Designing a nanobody against a Mut7-C RNAse domain-containing protein

The target is a Mut7-C RNAse domain-containing protein from Flavisolibacter ginsenosidimutans.

Target sequence: MKKRKSYLKVTRKQRKNERPEIKNFAETIGVKSDNKFIADVHLGKLAKGLRMAGFDVFYQTDCTNNELKTIAVQQNRVLLSRNAAFAKEAVIKTFILQSEDWFVQLQQVVEKFELRERFEPFTRCLACNGVLQSVSKEEIEPQLEENTRNYYNEFWQCCNCKRIYWKGSHYERMKKLISELKRSTEEK

Starting nanobody, numbered sequentially along the chain: QVQLVESGGGLVQAGGSLRLSCAASGSTSGIDRIGWYRQAPGKQRDFLAVIVSGGATSYADSVKGRFTISRDNAKNTAYLQMNSLKVEDTAVYYCAADGYRNPDYDYWGQGTQVTVSS

A model of the two together, with the target as the first chain:
Amino acid sequence: MKKRKSYLKVTRKQRKNERPEIKNFAETIGVKSDNKFIADVHLGKLAKGLRMAGFDVFYQTDCTNNELKTIAVQQNRVLLSRNAAFAKEAVIKTFILQSEDWFVQLQQVVEKFELRERFEPFTRCLACNGVLQSVSKEEIEPQLEENTRNYYNEFWQCCNCKRIYWKGSHYERMKKLISELKRSTEEK
Amino acid sequence: QVQLVESGGGLVQAGGSLRLSCAASGSTSGIDRIGWYRQAPGKQRDFLAVIVSGGATSYADSVKGRFTISRDNAKNTAYLQMNSLKVEDTAVYYCAADGYRNPDYDYWGQGTQVTVSS
């Protein structure tokens, strides 16, 4: 009964800590851009869930409330929090979550922002929010543990922090949860 | 559905002033936030200022006291008054508009060049 907490299989290049990436501003006139989020320090599981679904979510465990507000305004992000005080400032886009359950929180965000048709799994790094790209096994083979190398052939790598991802048994469970999320928000 | 057009950019000497305009057209009834950003060559895009329909504003520290954002809700137009310009203010300036309560809309203009010469 081998259960992993995530698809993540990290082969680490200990490097400088990867900072939040600030690319993908929409540069095309009149074209809608995807919603971007910033999660309160207590919402780490929600942030990772949104990243799994393909969304740009800034998250760091050590941000102050003032830092969260500043980033939300400067990067045009919706601030996700359970702290209703954030909603008092009109220049900050906020969404105040009512549940402590990360999956219920994810359902609320998906419903509020109508994200059902926008899921793009395997496009965002769960650790640093960087963009993922498909990579050949040969390019990254020295970084893989033997079991991973032997049983998997599809890999993605974060362009920013270089973490490597693949579709293990945890992915299948996450895929079922994403399908449930998509179905339940439609029915509700 | 919303188109943003910046105007008012150009060449100006250091210490001078420019006033940028961002006119929104199309289905503008859902627009709440209008903001200004800039991007210099080889650098990331920087936030400058934002104004909401109710008049609240926020500014980047680097431009407080020199730049003033305003808007005319009847014309769906925002303005950026830039005073005491410096060579470091040279960039392409973009406006962006967002229907705060409609998460599917986030619009950007093509940008207008501002060049500050010494």

All structures and binding effects described here are computed predictions, not laboratory measurements.

1. What does N102D, in the nanobody's CDR3 loop, do to binding? Prediction: The change is predicted to impair binding. N102 has no lasting contact with the target, yet with a negatively charged aspartate there the model cannot place the nanobody reliably. The contacts do not explain this, and the starting sequence remains the working design.

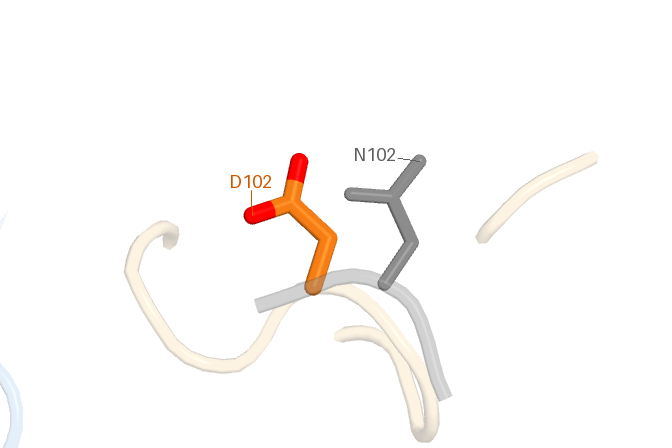
Close-up of N102D, with the old side chain gray and the new one orange; target residues, blue in these close-ups, are too distant to appear here. These views use one predicted model apiece and draw its polar contacts as dashes; only those that persist from model to model count as bonds in the text.

2. How does V52K, in CDR2, affect the complex? Prediction: The mutant is far less likely to bind, by the model. V52 rests against the target's A90 and V91, and with lysine no dependable binding arrangement emerges. A long, charged side chain probably suits this small nonpolar patch poorly, so valine stays.

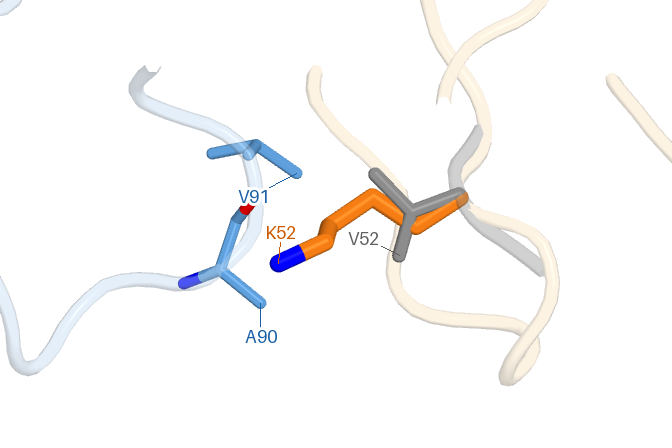
V52K laid onto the earlier design's pose, beside target residues A90 and V91.

3. What happens with Y105G in CDR3? Prediction: Binding is expected to stay about the same. Y105 makes no steady contact, and the glycine only grazes the target's K32, S33 and N35. Nearby, the nanobody's D104 gains contact with target K32, and its D106 forms a salt bridge with target K93. These bring no clear net benefit, and the change is not kept.

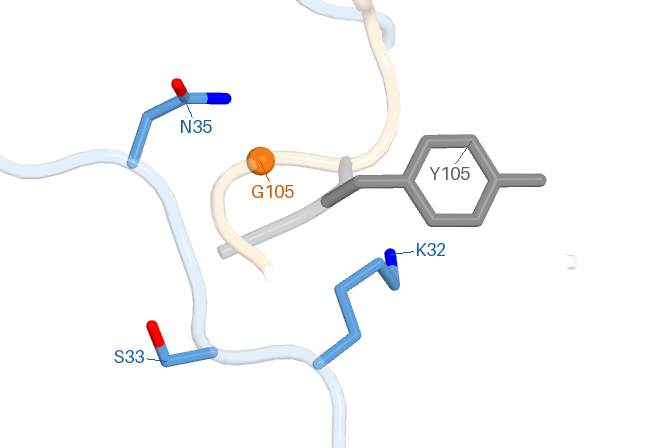
Y105G with target residues K32, S33 and N35.

4. What is the effect of D104T/D106E, both in CDR3? Prediction: The pair is predicted to stabilize the complex. D104 forms a salt bridge with target R118 but sits near the like-charged E114. As the nanobody shifts, neutral T104 instead hydrogen-bonds to the backbone of target K112 and lies against F113. The longer E106 keeps D106's hydrogen bond to target N76, trades the one to S33 for simple contact, and reaches K93 for a salt bridge, although it approaches the acidic D34. Either change could be responsible, and both enter the working design.

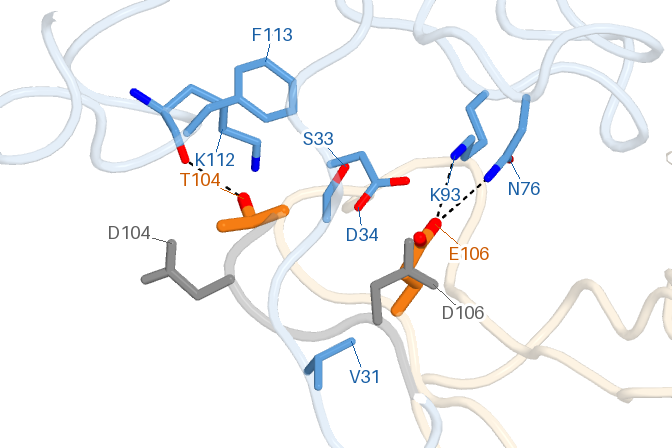
D104T/D106E among target residues including S33, D34, N76, K93, K112 and F113.

5. How does the CDR3 mutant N102G/T104D/Y105G/Y107F compare with that design? Prediction: It is more likely to bind, by the model. The pose shifts again, and position 102 gives up a hydrogen bond to target K112. The restored D104 leaves K112 and F113 to form salt bridges with target K32 and R118. Position 105 exchanges tyrosine's contacts with target K32 and E114 for a backbone-to-backbone hydrogen bond with S33, while the ring at 107 moves from target G30 to K32. The glycines may let CDR3 lie closer to this target loop, though Y105G alone made little difference earlier. All four changes carry forward.

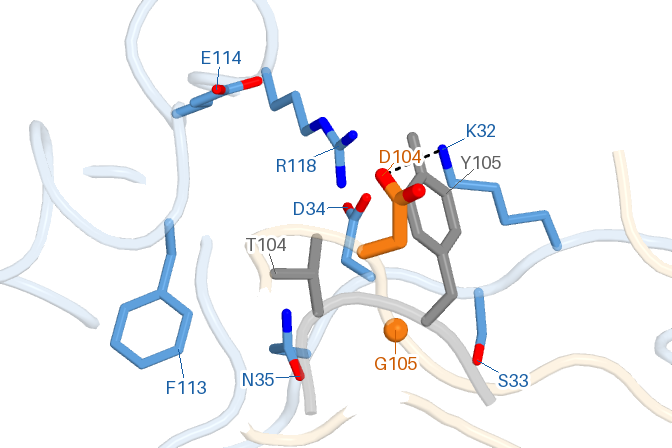
T104D and Y105G with target residues including K32, S33, N35, E114 and R118.

6. What follows from R33Y in the nanobody's CDR1? Prediction: A severe destabilization of the complex is predicted. The arginine hydrogen-bonds to target N76 and the backbone of V73, and lies along K93. With tyrosine, the model finds no trustworthy pose. A rigid ring probably cannot reproduce the reach and hydrogen bonding of arginine, which is retained.

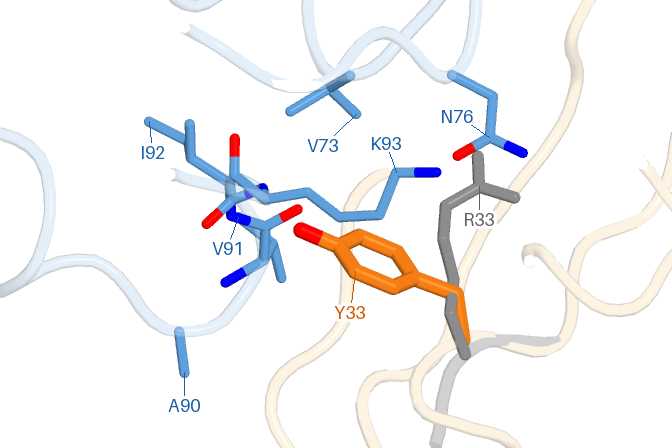
R33Y laid onto the earlier design's pose, near target residues including V73, N76 and K93.

7. How does the nanobody respond to V52Q? Prediction: The change is predicted to impair binding greatly. Valine's contact with target A90 and V91 gives way to an uncertain placement of the whole nanobody. Glutamine is neutral, so lysine's charge is unlikely to be the whole problem at this position; length or polarity may matter too. V52 stays.

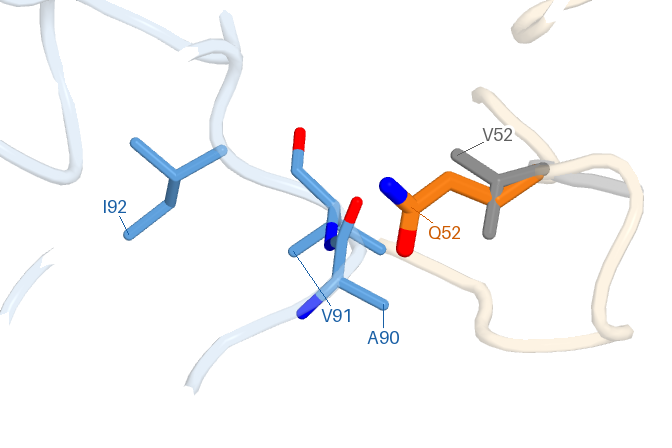
V52Q laid onto the earlier design's pose, beside target residues A90, V91 and I92.

8. What does P103Y do in CDR3? Prediction: The mutant is about as likely to bind as the working design, by the model. Like proline, tyrosine touches target F113 and hydrogen-bonds through its backbone to N35. Contact with target E114 disappears, as does the bond from the nanobody's D104 backbone to N35. The position seems to accept a larger ring without profiting from it, and proline stays.

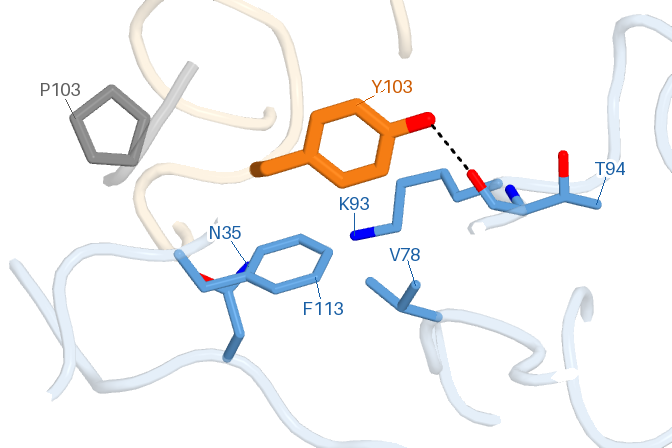
P103Y, with the old binder laid onto the new pose, near target residues including N35 and F113.

9. What is the result of R33Q? Prediction: Binding is predicted to be badly impaired. The model cannot settle on a pose, so nothing identifiable replaces arginine's contacts with target V73, N76 and K93. Glutamine can donate hydrogen bonds, but it is shorter and uncharged. Together with R33Y, this suggests a need for arginine's reach, its charged tip or both, and the working design keeps it.

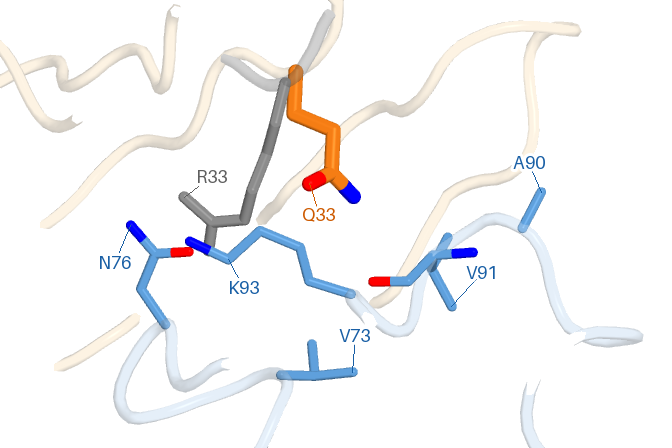
R33Q laid onto the earlier design's pose, near target residues including V73, N76 and K93.

10. How does A56L, in CDR2, fare? Prediction: It is predicted to destabilize the complex strongly. Alanine and leucine both merely brush target A90 and V91, so the added bulk gains no useful contact. Meanwhile, the nanobody's R33 leaves target V73 and N76 for the backbone of V91. Leucine may disturb how the neighboring loops sit, but the contacts do not clearly account for so large a loss. A56 is retained.

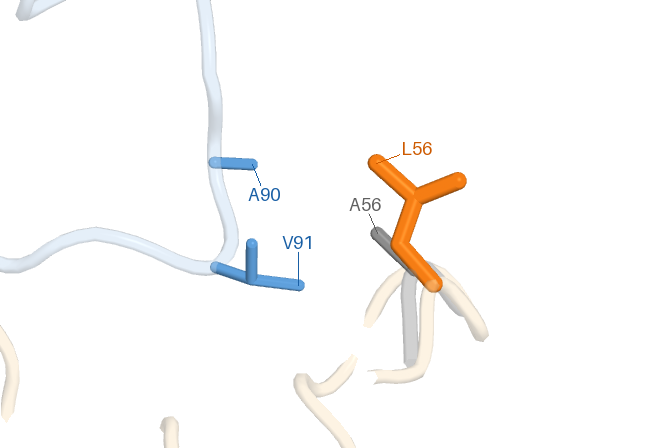
A56L beside target residues A90 and V91.

11. What happens when CDR2 and CDR3 change together in V52T/P103L/G105Y/E106D? Prediction: This mutant is less likely to bind, by the model. In a shifted pose, T52 keeps contact with target V91 but loses A90, while L103 still touches F113 and E114 but lacks proline's backbone bond to N35. Positions 105 and 106 lose their backbone-to-backbone bonds with target S33, although D106 still hydrogen-bonds to S33 and N76. Weaker backbone pairing is a plausible cause, but no single change can be blamed, and none is kept.

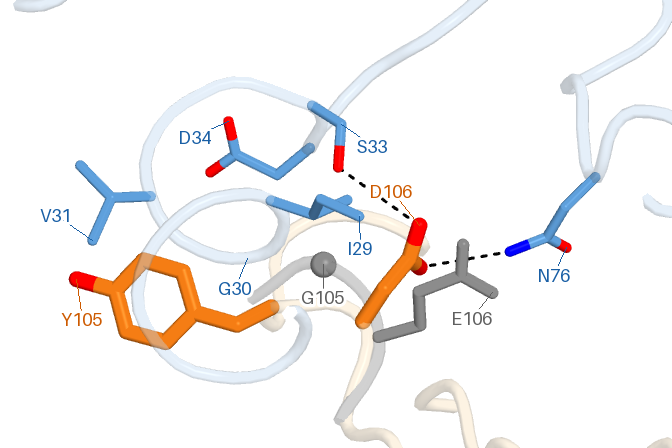
G105Y and E106D, with the old binder laid onto the new pose, near target residues including S33, D34 and N76.

12. What does G102P/P103Q/G105L/F107G do to the interface? Prediction: The combination is predicted to impair binding severely. The pose shifts, with P102 meeting target F113 and L105 meeting V31. However, the backbone bonds from position 103 to target N35 and from 105 to S33 vanish, and G107 has no side chain to lay against K32. Moving prolines and glycines probably reshapes CDR3, loosening its fit to this target loop. The working design is unchanged.

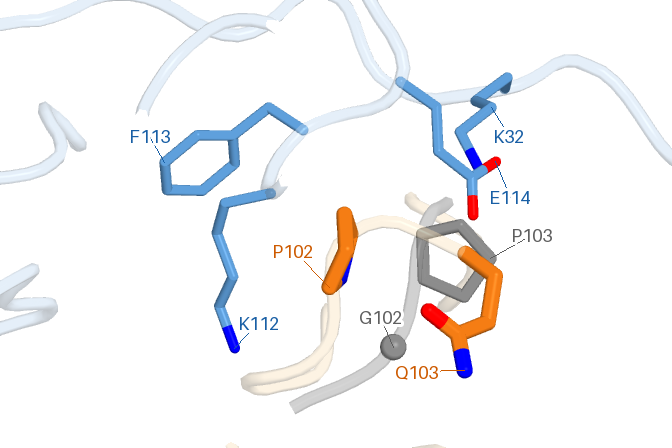
G102P and P103Q, with the old binder laid onto the new pose, near target residues K32, K112, F113 and E114.

13. What is the effect of F107L alone? Prediction: The change is predicted to improve binding. Phenylalanine rests only on target K32, whereas leucine lies against G30, V31 and K32. Its branched, nonpolar side chain appears to follow this stretch of loop better than a flat ring does. L107 joins the working design.

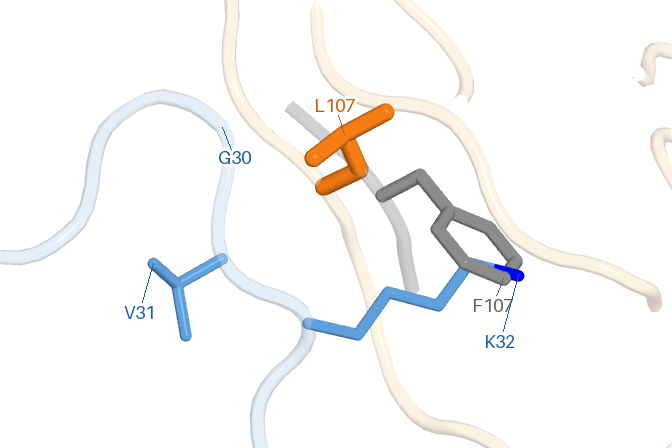
F107L with target residues G30, V31 and K32.

14. How does P103D/L107P affect the complex? Prediction: The mutant is much less likely to bind, by the model, and adopts a different pose. D103 loses proline's contacts with target F113 and E114 and only skims S33 and N35. P107 gives up leucine's hold on target G30, V31 and K32. An acid may be unwelcome near E114, and proline may distort the end of CDR3, but the two effects cannot be separated. Neither change is kept.

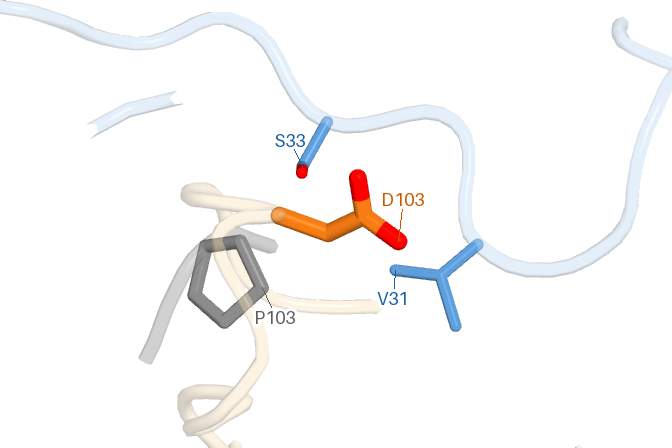
P103D, with the old binder laid onto the new pose, near target residues V31 and S33.

15. What does Y100W do in CDR3? Prediction: The stability of the complex is predicted to be essentially unchanged. Tyrosine lies against target K93, and tryptophan keeps that contact while extending to T94. Either ring can apparently cover the nonpolar stem of the lysine, with little to gain from extra area. Y100 stays.

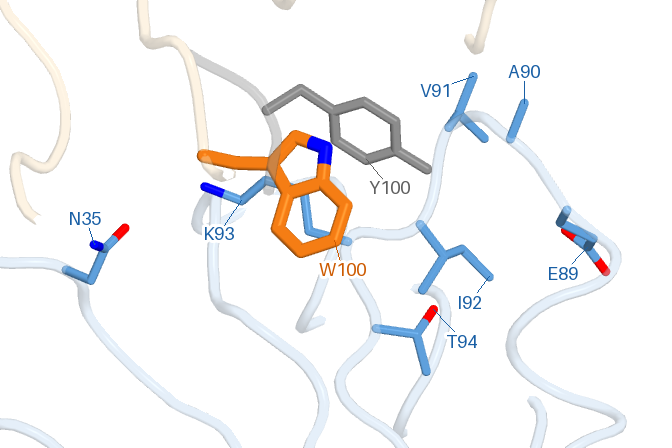
Y100W among target residues including I92, K93 and T94.

16. What comes of D98I/R101G, both in CDR3? Prediction: The pair is predicted to destabilize the complex. D98 hydrogen-bonds to target N76 and forms a salt bridge with K93; in the shifted pose, isoleucine touches both but can make neither bond. R101 has no stable contact, and glycine comes only faintly within reach of target K112 and F113. Losing aspartate's polar bonds is the likelier cause, though it is not tested alone. Both changes are dropped.

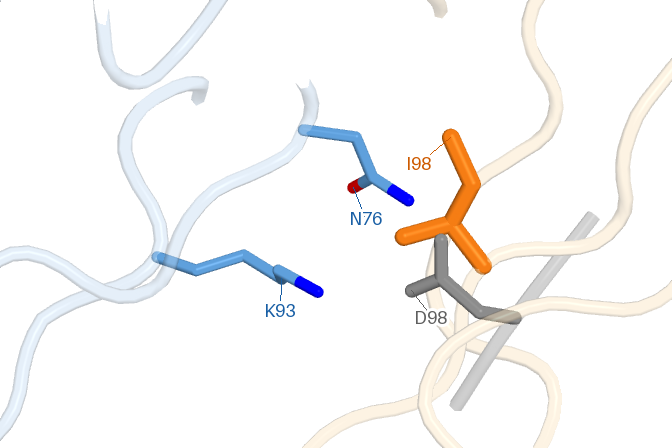
D98I with target residues N76 and K93.

17. How does R101I/E106Q compare with the working design? Prediction: These changes are predicted to improve binding. Where arginine has no steady partner, I101 nestles among target V78, K93, K112 and F113. Q106 preserves glutamate's bonds to target S33 and N76, suggesting that they need no negative charge. Elsewhere, the nanobody's R33 trades its bond to target N76 for one to the V91 backbone, and its Y100 bonds to the backbone of target T94. The new nonpolar contact at 101 plausibly drives the gain, although neither change is isolated. Both carry forward.

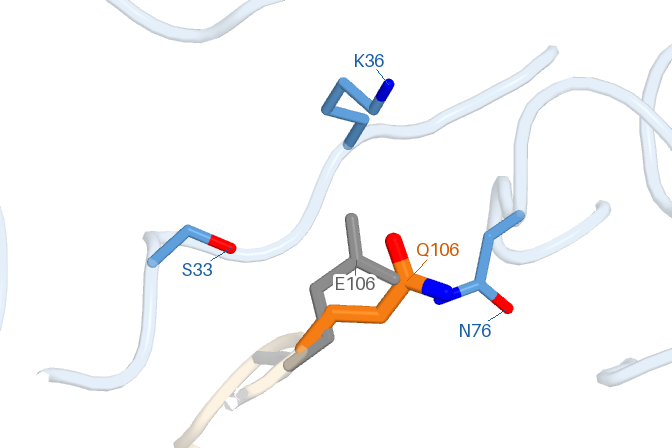
E106Q with target residues S33, K36 and N76.

18. What happens with V52L/S58T in CDR2? Prediction: A large loss of binding is predicted. V52 contacts target A90 and V91, and S58 also touches V91, but the mutant cannot be positioned with confidence. Both replacements add bulk while keeping similar chemistry, so crowding is a reasonable inference, though either could be responsible. Neither is kept.

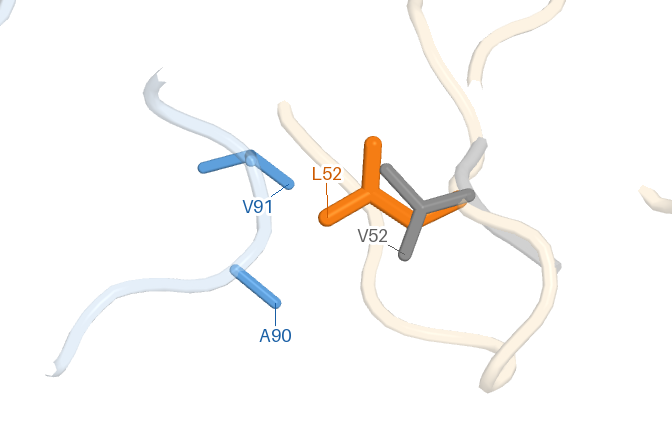
V52L laid onto the earlier design's pose, beside target residues A90 and V91.

The best design overall is mutant 17, which differs from the start by R101I/N102G/Y105G/D106Q/Y107L. By the model, it is far more likely to bind than the starting nanobody, and its interface is predicted with confidence.

Final sequence: QVQLVESGGGLVQAGGSLRLSCAASGSTSGIDRIGWYRQAPGKQRDFLAVIVSGGATSYADSVKGRFTISRDNAKNTAYLQMNSLKVEDTAVYYCAADGYIGPDGQLWGQGTQVTVSS

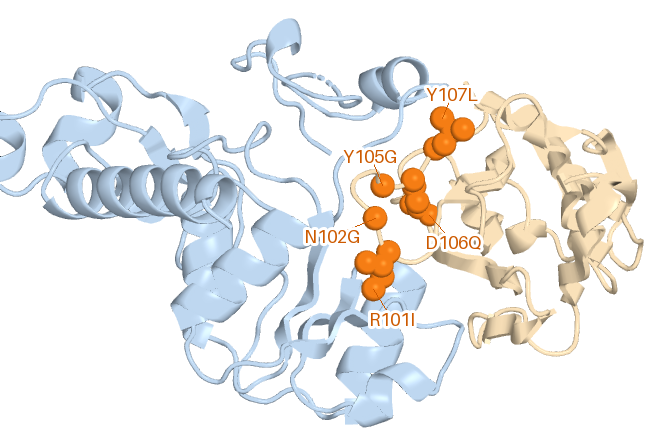
The whole final complex, with the target pale blue, the nanobody pale orange and the side chains that differ from the start shown as orange spheres.

For this target, the predictions favor a CDR3 that runs closely along the loop from G30 to N35. The nanobody's G102, P103, G105 and Q106 supply backbone hydrogen bonds to that loop, and leucine at 107 suits it better than phenylalanine. D104 pairs with target R118. Around target K93, the favored nanobody residues are an aspartate at 98 for the salt bridge, an aromatic ring at 100 and a nonpolar isoleucine at 101, which also reaches target V78 and F113. Position 106 needs to hydrogen-bond to target N76 but appears not to require a charge.

Outside CDR3, the predictions favor arginine at nanobody position 33 and compact V52, A56 and S58 facing target A90 and V91. Framework residue F47 rests against target V73 and Q74, but was never varied. The changes to avoid are replacing R33, enlarging the CDR2 side chains, and combinations that remove the salt bridge at 98, the nonpolar contact at 107 or the backbone pairing with target S33 and N35.